Designing a minibinder against a DUF86 domain-containing protein

The target is a DUF86 domain-containing protein from the Terrabacteria group, possibly one domain of it. The site is mostly helical, with some loop residues, and mixes nonpolar and charged side chains.

Target sequence: MRRDELYLVDMIEAAAAATTFVQDVDEAAFLASDLIQSAVLQKLLVIGEAAGRVSPEIRDRWPDVPWRSVTGFRNIAVHAYFEVDWSIVWRIATTALRELQEQLATLLKAEFPLVASQLDQPH

Starting binder, 71 residues: MSVEEIDKKLVREFKEMVDETIPDLYEFLDGLEEFGFSEEERERAKKNVEDSLKRAWEKLQEIRKKLKEAQ

This is the structural model for those sequences.
Amino acid sequence: MRRDELYLVDMIEAAAAATTFVQDVDEAAFLASDLIQSAVLQKLLVIGEAAGRVSPEIRDRWPDVPWRSVTGFRNIAVHAYFEVDWSIVWRIATTALRELQEQLATLLKAEFPLVASQLDQPH
Amino acid sequence: MSVEEIDKKLVREFKEMVDETIPDLYEFLDGLEEFGFSEEERERAKKNVEDSLKRAWEKLQEIRKKLKEAQ
Repeated sequence: MRRDELYLVDMIEAAAAATTFVQDVDEAAFLASDLIQSAVLQKLLVIGEAAGRVSPEIRDRWPDVPWRSVTGFRNIAVHAYFEVDWSIVWRIATTALRELQEQLATLLKAEFPLVASQLDQPH
Repeated sequence: MSVEEIDKKLVREFKEMVDETIPDLYEFLDGLEEFGFSEEERERAKKNVEDSLKRAWEKLQEIRKKLKEAQ
């Protein structure tokens, strides 16, 4: 059975990965690249799925984390009938995920300090 | 399966897709306020979804018309 700390780590790592994918990419290049778009979207889906599994008790203690919006990331990819608004995806990846990552790192350190210390280990 | 049954299935499946996905997508778009998106930006995104839905429905109507004409 997975626990909240594992869902939180999944979210943090996916946010860091998505940020890395766009680190040297301007918006025009992002909008022109199916590959980068798909990579970022996949990380948003991971974040959203994990956020939906975090316990209500943790979410209630950390109401400034945008749990509802983040859980909703898994629905942004319904492109079979709608175009994904890639400008929104770009803005999430380049601005919102950094703040989310910082909020979740603070949460993880407060709620699961041993897990947080392992995440900080260098490789 | 008759043309009428196929036609009813197409409409039903379209409605089910909308009911299963659009409320969650609108909830996500409303929540973009938490990421600093303005009300104008959020409303424009909702409008884009509505326009995409309208286009998908119009395509479905074209398919339904061709289906009935082939009968």

Initially, the binder's Phe28, Leu32 and Phe35 in helix 1, with Phe37 in the following loop, cover a patch that includes target Phe73, Ile76, Ile88 and Ile92. Both binder helices meet target Phe82. All structures here are computed, and each effect on binding is judged from a model's assessment of the interface rather than measured. Each mutant is compared with its parent, the best design so far.

The first mutant changes aspartate 24 to threonine, glycine 36 to glutamate and phenylalanine 37 to glutamine. Asp24 in helix 1 grazes target Asn75. In the loop, the Gly36 backbone hydrogen-bonds to target Arg91, and Phe37 rests on target Ile88 and Arg91. Predicted binding is weaker, and the parent stays. The mutant cannot be placed reliably, but glutamine probably covers the nonpolar patch poorly, and losing glycine may strain the loop.

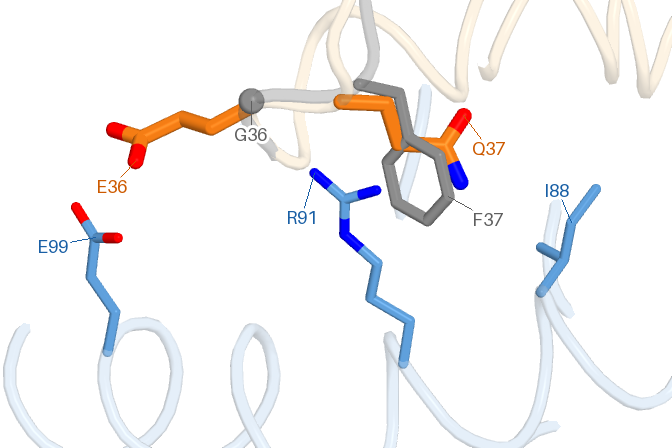
Phenylalanine 37 to glutamine and glycine 36 to glutamate, overlaid on the parent's pose, with old side chains gray, new ones orange, and target Ile88, Arg91 and Glu99 blue. Here and below, any dashes link polar atoms that lie close in one sampled model; a bond that most other predictions lack is treated as absent in the text.

Changing glutamate 27 to tyrosine replaces a helix 1 residue that lies against target Arg68 and forms a salt bridge with it. The result is a predicted gain, and this mutant becomes the parent. Tyr27 contacts target Arg68 and Gly72, with backbone-mediated hydrogen bonds to Arg68, while binder Asp24 gains hydrogen bonds to target Asn75 and His79. A flat ring probably suits the shallow surface beside a glycine, repaying the lost charge pair.

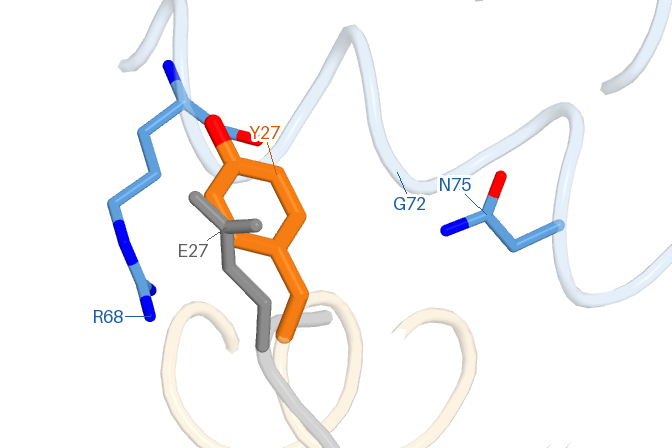
Glutamate 27 to tyrosine, with target Arg68, Gly72 and Asn75.

Next come glutamate 33 to lysine in helix 1 and asparagine 48 to lysine in helix 2. Glu33 has no consistent target contact, and Asn48 only brushes target Asp85. Predicted affinity is higher, so both substitutions are kept. The binder shifts, with Lys48 forming a salt bridge to target Glu83 and leaning on Asp85, while Lys33 stays free. A positive charge beside these acids is a plausible cause, though neither substitution is tested alone.

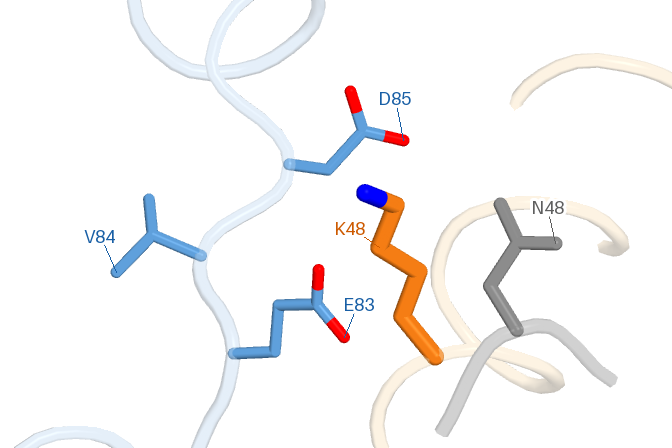
Asparagine 48 to lysine, with target Glu83, Val84 and Asp85.

A helix 2 mutant changes arginine 44 to aspartate, alanine 45 to glutamate and lysine 48 to methionine. Arg44 and Lys48 form salt bridges with target Asp85 and Glu83 respectively, and Ala45 lightly touches target Asp85 and Ile88. The predicted loss is large, and the mutant is dropped. No dependable binding geometry emerges. The likely reason is that the salt bridges vanish while new acids face an already acidic stretch.

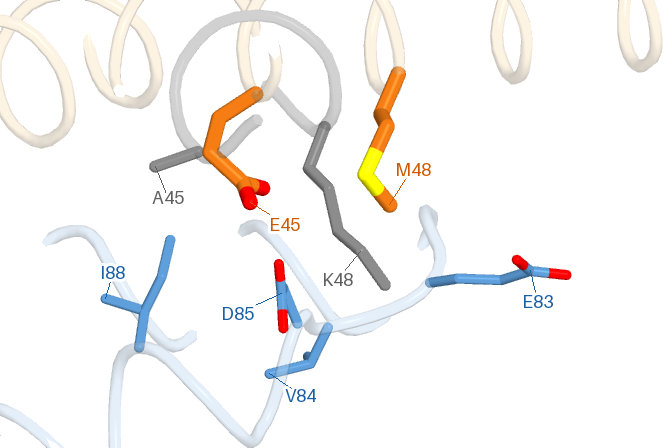
Alanine 45 to glutamate and lysine 48 to methionine, with target Glu83, Val84, Asp85 and Ile88.

Another mutant combines phenylalanine 28 to tyrosine, phenylalanine 37 to arginine and alanine 56 to aspartate. Phe28 sits against target Phe73, Ile76 and Ile92, Phe37 against Ile88, Arg91 and Ile92, and Ala56 in helix 2 against Tyr81. Predicted binding is far weaker, leaving the parent in place. The new contacts are uncertain. Each substitution brings a polar or charged group into a largely nonpolar contact, where shedding water is probably costly.

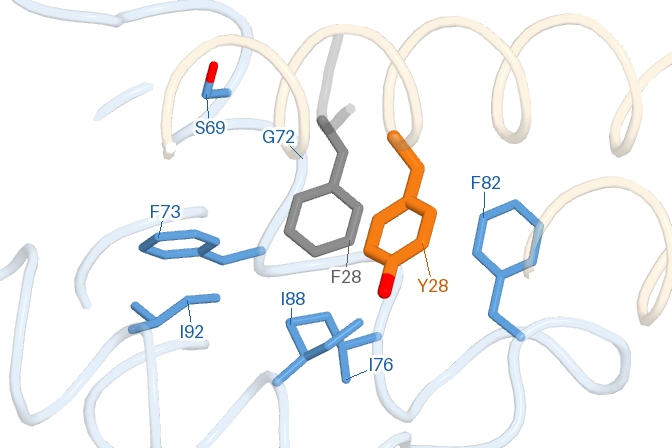
Phenylalanine 28 to tyrosine, with target residues including Phe73, Ile76 and Ile92.

Lysine 15 to tyrosine alters a helix 1 position with no lasting target contact. Predicted affinity is essentially unchanged, and the parent is retained. Tyr15 finds no partner either, which presumably explains the lack of effect.

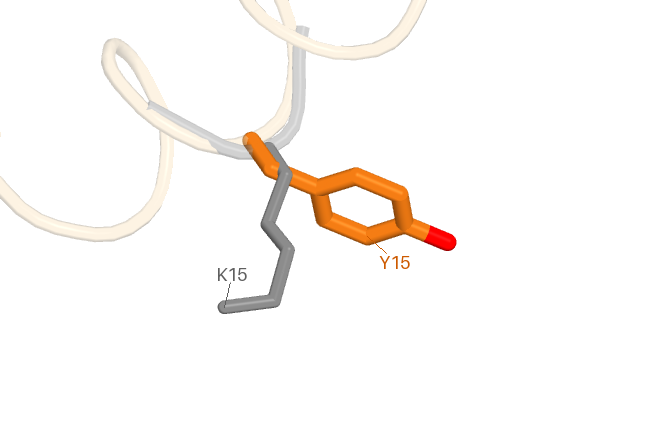
Lysine 15 to tyrosine, with no target residue near enough to draw.

The next mutant carries valine 18 to alanine, glutamate 34 to lysine and lysine 48 to phenylalanine. In this parent, Val18 and Glu34 in helix 1 hold no regular target contact, while Lys48 pairs with target Glu83 and touches Asp85. A predicted gain makes this the new parent. Phe48 lies on target Val84 and Asp85, binder Arg44 gains a hydrogen bond to target Ser87, and Ala18 and Lys34 remain unengaged. Position 48 evidently need not be charged. Ring packing may replace the salt bridge, although its contribution is not isolated.

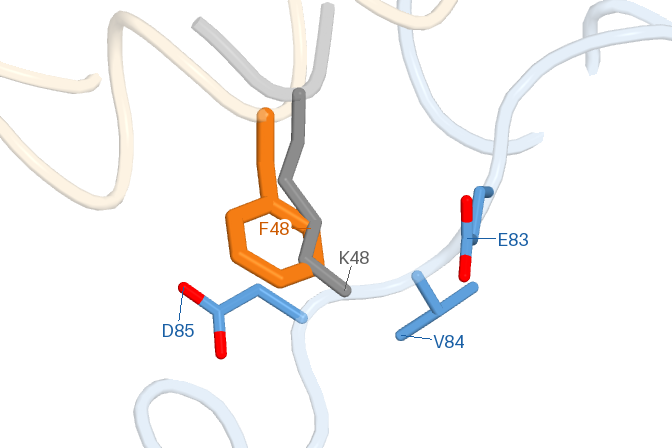
Lysine 48 to phenylalanine, with target Glu83, Val84 and Asp85.

Lysine 15 to tyrosine is now made in this parent, where Lys15 still has no persistent target contact. Predicted affinity is much lower, so the lysine stays. The mutant has no trustworthy placement, and the contacts do not explain why. The same substitution can thus fare differently in closely related parents.

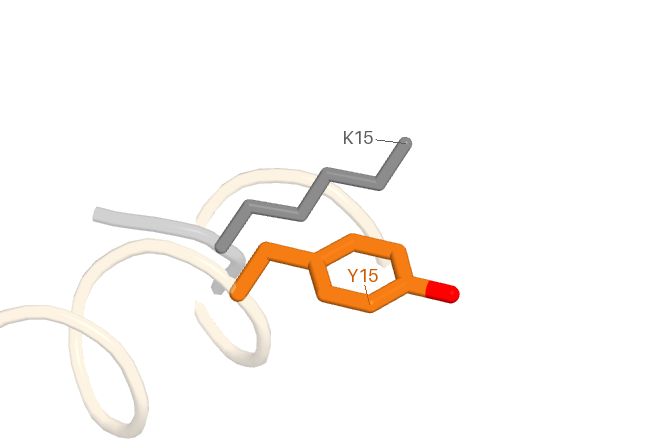
Lysine 15 to tyrosine, with no target residue within drawing range.

Aspartate 24 to leucine comes with serine 52 to valine and arginine 55 to tyrosine. Asp24 now nestles against target Gly72, Asn75 and Ile76. In helix 2, Ser52 touches target Phe82 and hydrogen-bonds to the backbone of target Glu83, whose side chain forms a salt bridge with binder Arg55. A large predicted loss follows, and the parent stands. The complex cannot be modelled with confidence. Lost polar bonds to Glu83, or crowding from bulkier side chains at 24 and 52, could be responsible.

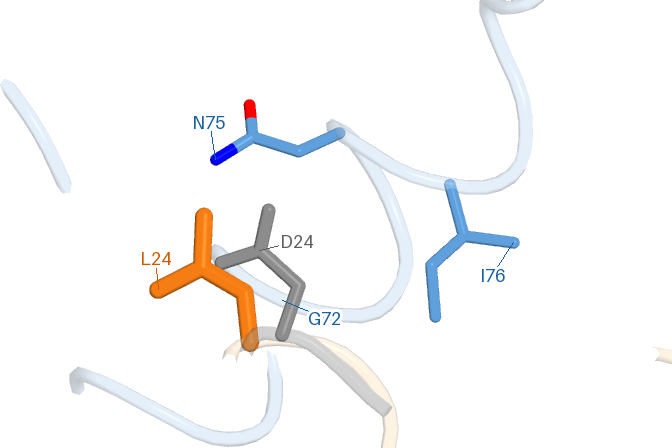
Aspartate 24 to leucine, overlaid on the parent's pose, with target Gly72, Asn75 and Ile76.

Glutamate 50 to phenylalanine replaces a helix 2 residue that does not regularly meet the target. Predicted binding is about the same, and the substitution is set aside. Phe50 also lacks a steady contact, so its ring apparently adds nothing to the interface.

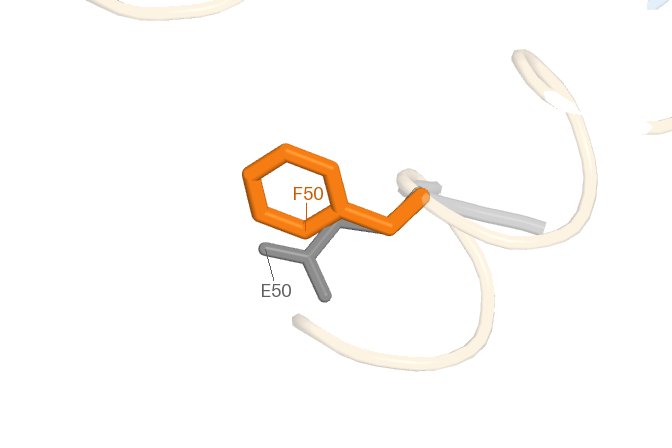
Glutamate 50 to phenylalanine, with no target residue close enough to show.

Aspartate 30 to glutamate in helix 1 is paired with glutamate 58 to aspartate in helix 2. Neither original residue holds a target contact. Predicted affinity stays roughly level, and the parent is unchanged. The new residues remain unengaged, though binder Tyr27 gains a backbone hydrogen bond to target Ser69 and binder Glu41 reaches target Ile88. Keeping the same charges outside the interface probably disturbs little.

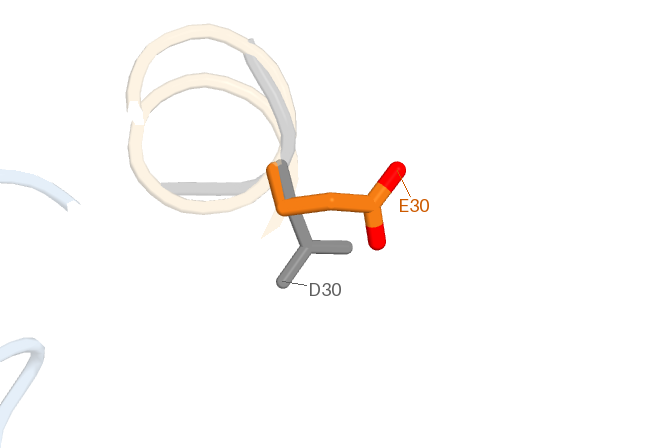
Aspartate 30 to glutamate, with no target residue near enough to appear.

Glutamate 58 to aspartate is then combined with lysine 59 to glutamate, also in helix 2. Glu58 has no target partner, and Lys59 just reaches target Tyr81. Predicted binding is weaker, and neither is adopted. Neither new residue engages the target. Binder Glu41 again meets target Ile88, but binder Thr21 and Leu53 lose their packing against target Phe82, which may account for the decline.

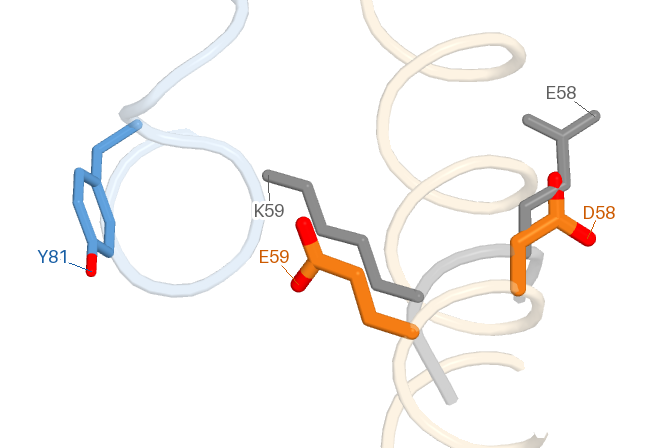
Lysine 59 to glutamate and glutamate 58 to aspartate, with target Tyr81.

Another mutant joins aspartate 24 to threonine, alanine 56 to serine and lysine 59 to glutamate. Asp24 contacts target Gly72, Asn75 and Ile76, while Ala56 rests on target Tyr81 and Lys59 skims it. Predicted affinity is far lower, so the parent remains. No reliable contacts can be read. Every mutant replacing Asp24 has fared poorly, suggesting that aspartate fits this spot, but other substitutions always accompany the change.

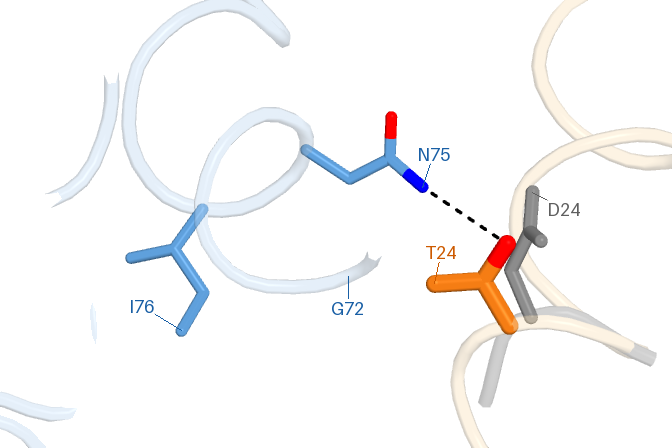
Aspartate 24 to threonine, with target Gly72, Asn75 and Ile76.

Aspartate 30 to glutamate, glutamate 50 to phenylalanine and lysine 59 to glutamate now appear together. Of the old residues, only Lys59 reaches the target, faintly, at Tyr81. Predicted binding is stronger, and all three are carried forward. None of the new side chains makes a steady target contact. Elsewhere, binder Asp24 gains a salt bridge to target Arg68, and binder Phe28 and Glu41 gain packing against target Ile76 and Ile88 respectively, while some other contacts lapse. A subtle resettling may be responsible, but the contacts do not show why this combination helps when earlier mutants carrying its parts do not.

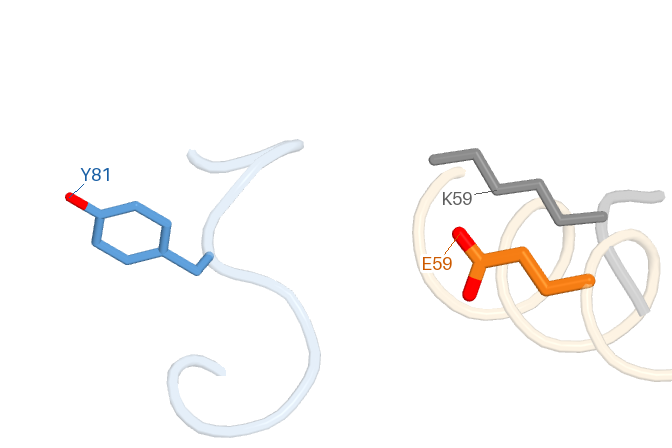
Lysine 59 to glutamate, with target Tyr81.

Leucine 32 to lysine is tried with phenylalanine 48 to tryptophan and arginine 55 to aspartate. Leu32 touches target Ile92, and Phe48 spans target Glu83, Val84 and Asp85. Arg55 pairs with target Glu83 and hydrogen-bonds to the backbone of target His79. The mutant shows a large predicted loss and is discarded. Its position on the target is unresolved. A charge in the nonpolar patch, an oversized ring and an acid facing Glu83 are all plausible causes.

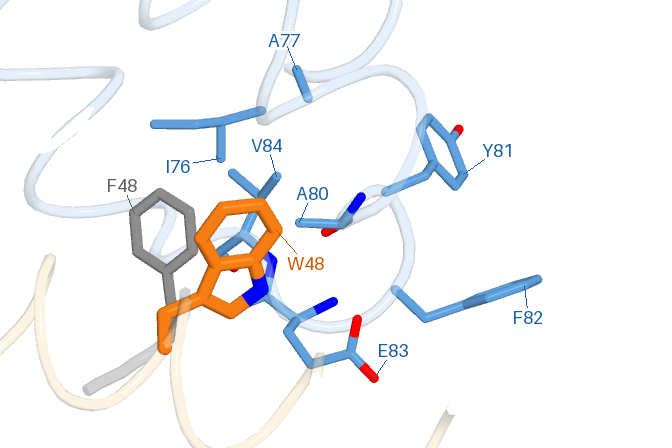
Phenylalanine 48 to tryptophan, overlaid on the parent's pose, with target residues including Ile76, Phe82, Glu83 and Val84.

A helix 1 mutant changes tyrosine 27 to aspartate and lysine 34 to glutamate. Tyr27 leans on target Arg68, and Lys34 by now hydrogen-bonds to the backbone of target Asp64. Predicted binding is much weaker, and the parent is kept. No convincing arrangement is found. Losing the ring probably matters, since tyrosine earlier outperformed another acid at 27, and glutamate cannot donate the lysine's hydrogen bond.

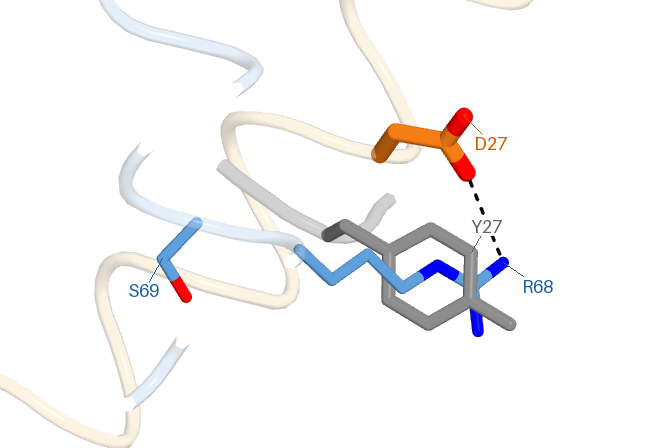
Tyrosine 27 to aspartate, with target Arg68 and Ser69.

The best design overall is the surviving parent, with far stronger predicted binding than the start and a confidently modelled interface. It differs from the start by Ala18, Tyr27, Glu30, Lys33, Lys34, Phe48, Phe50 and Glu59.

Final sequence: MSVEEIDKKLVREFKEMADETIPDLYYFLEGLKKFGFSEEERERAKKFVFDSLKRAWEELQEIRKKLKEAQ

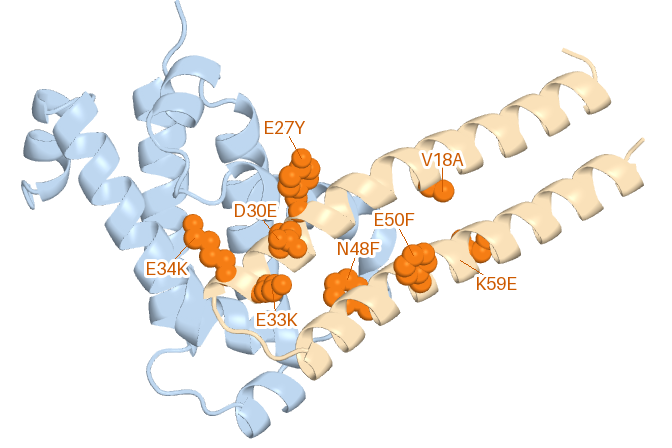
The whole final complex, with the target pale blue, the binder pale orange, and side chains that differ from the start as orange spheres.

The predictions favor a binder with a nonpolar center: Phe28, Leu32 and Phe37 over target Phe73, Ile76, Ile88 and Ile92, flanked by binder Phe35 on target Pro66 and Ala96. They favor tyrosine over an acid at binder position 27, against target Arg68, the only gain traced to a single substitution. Beside it, they favor keeping the short, polar Asp24, which bonds to target Arg68 and Asn75.

Along helix 2, the favored pattern is complementary charge, with binder Glu41 facing target Arg91, and binder Arg44 and Arg55 facing target Asp85 and Glu83. Phenylalanine at 48 and a small serine at 52 fill the space between the arginines. The changes to avoid, judging from combined substitutions, are polar or charged groups in the nonpolar center, acids facing target Glu83 and Asp85, and possibly extra bulk at 24, 48 and 52. Even positions outside the interface can shift predicted binding, so each substitution needs rechecking in the parent that will carry it.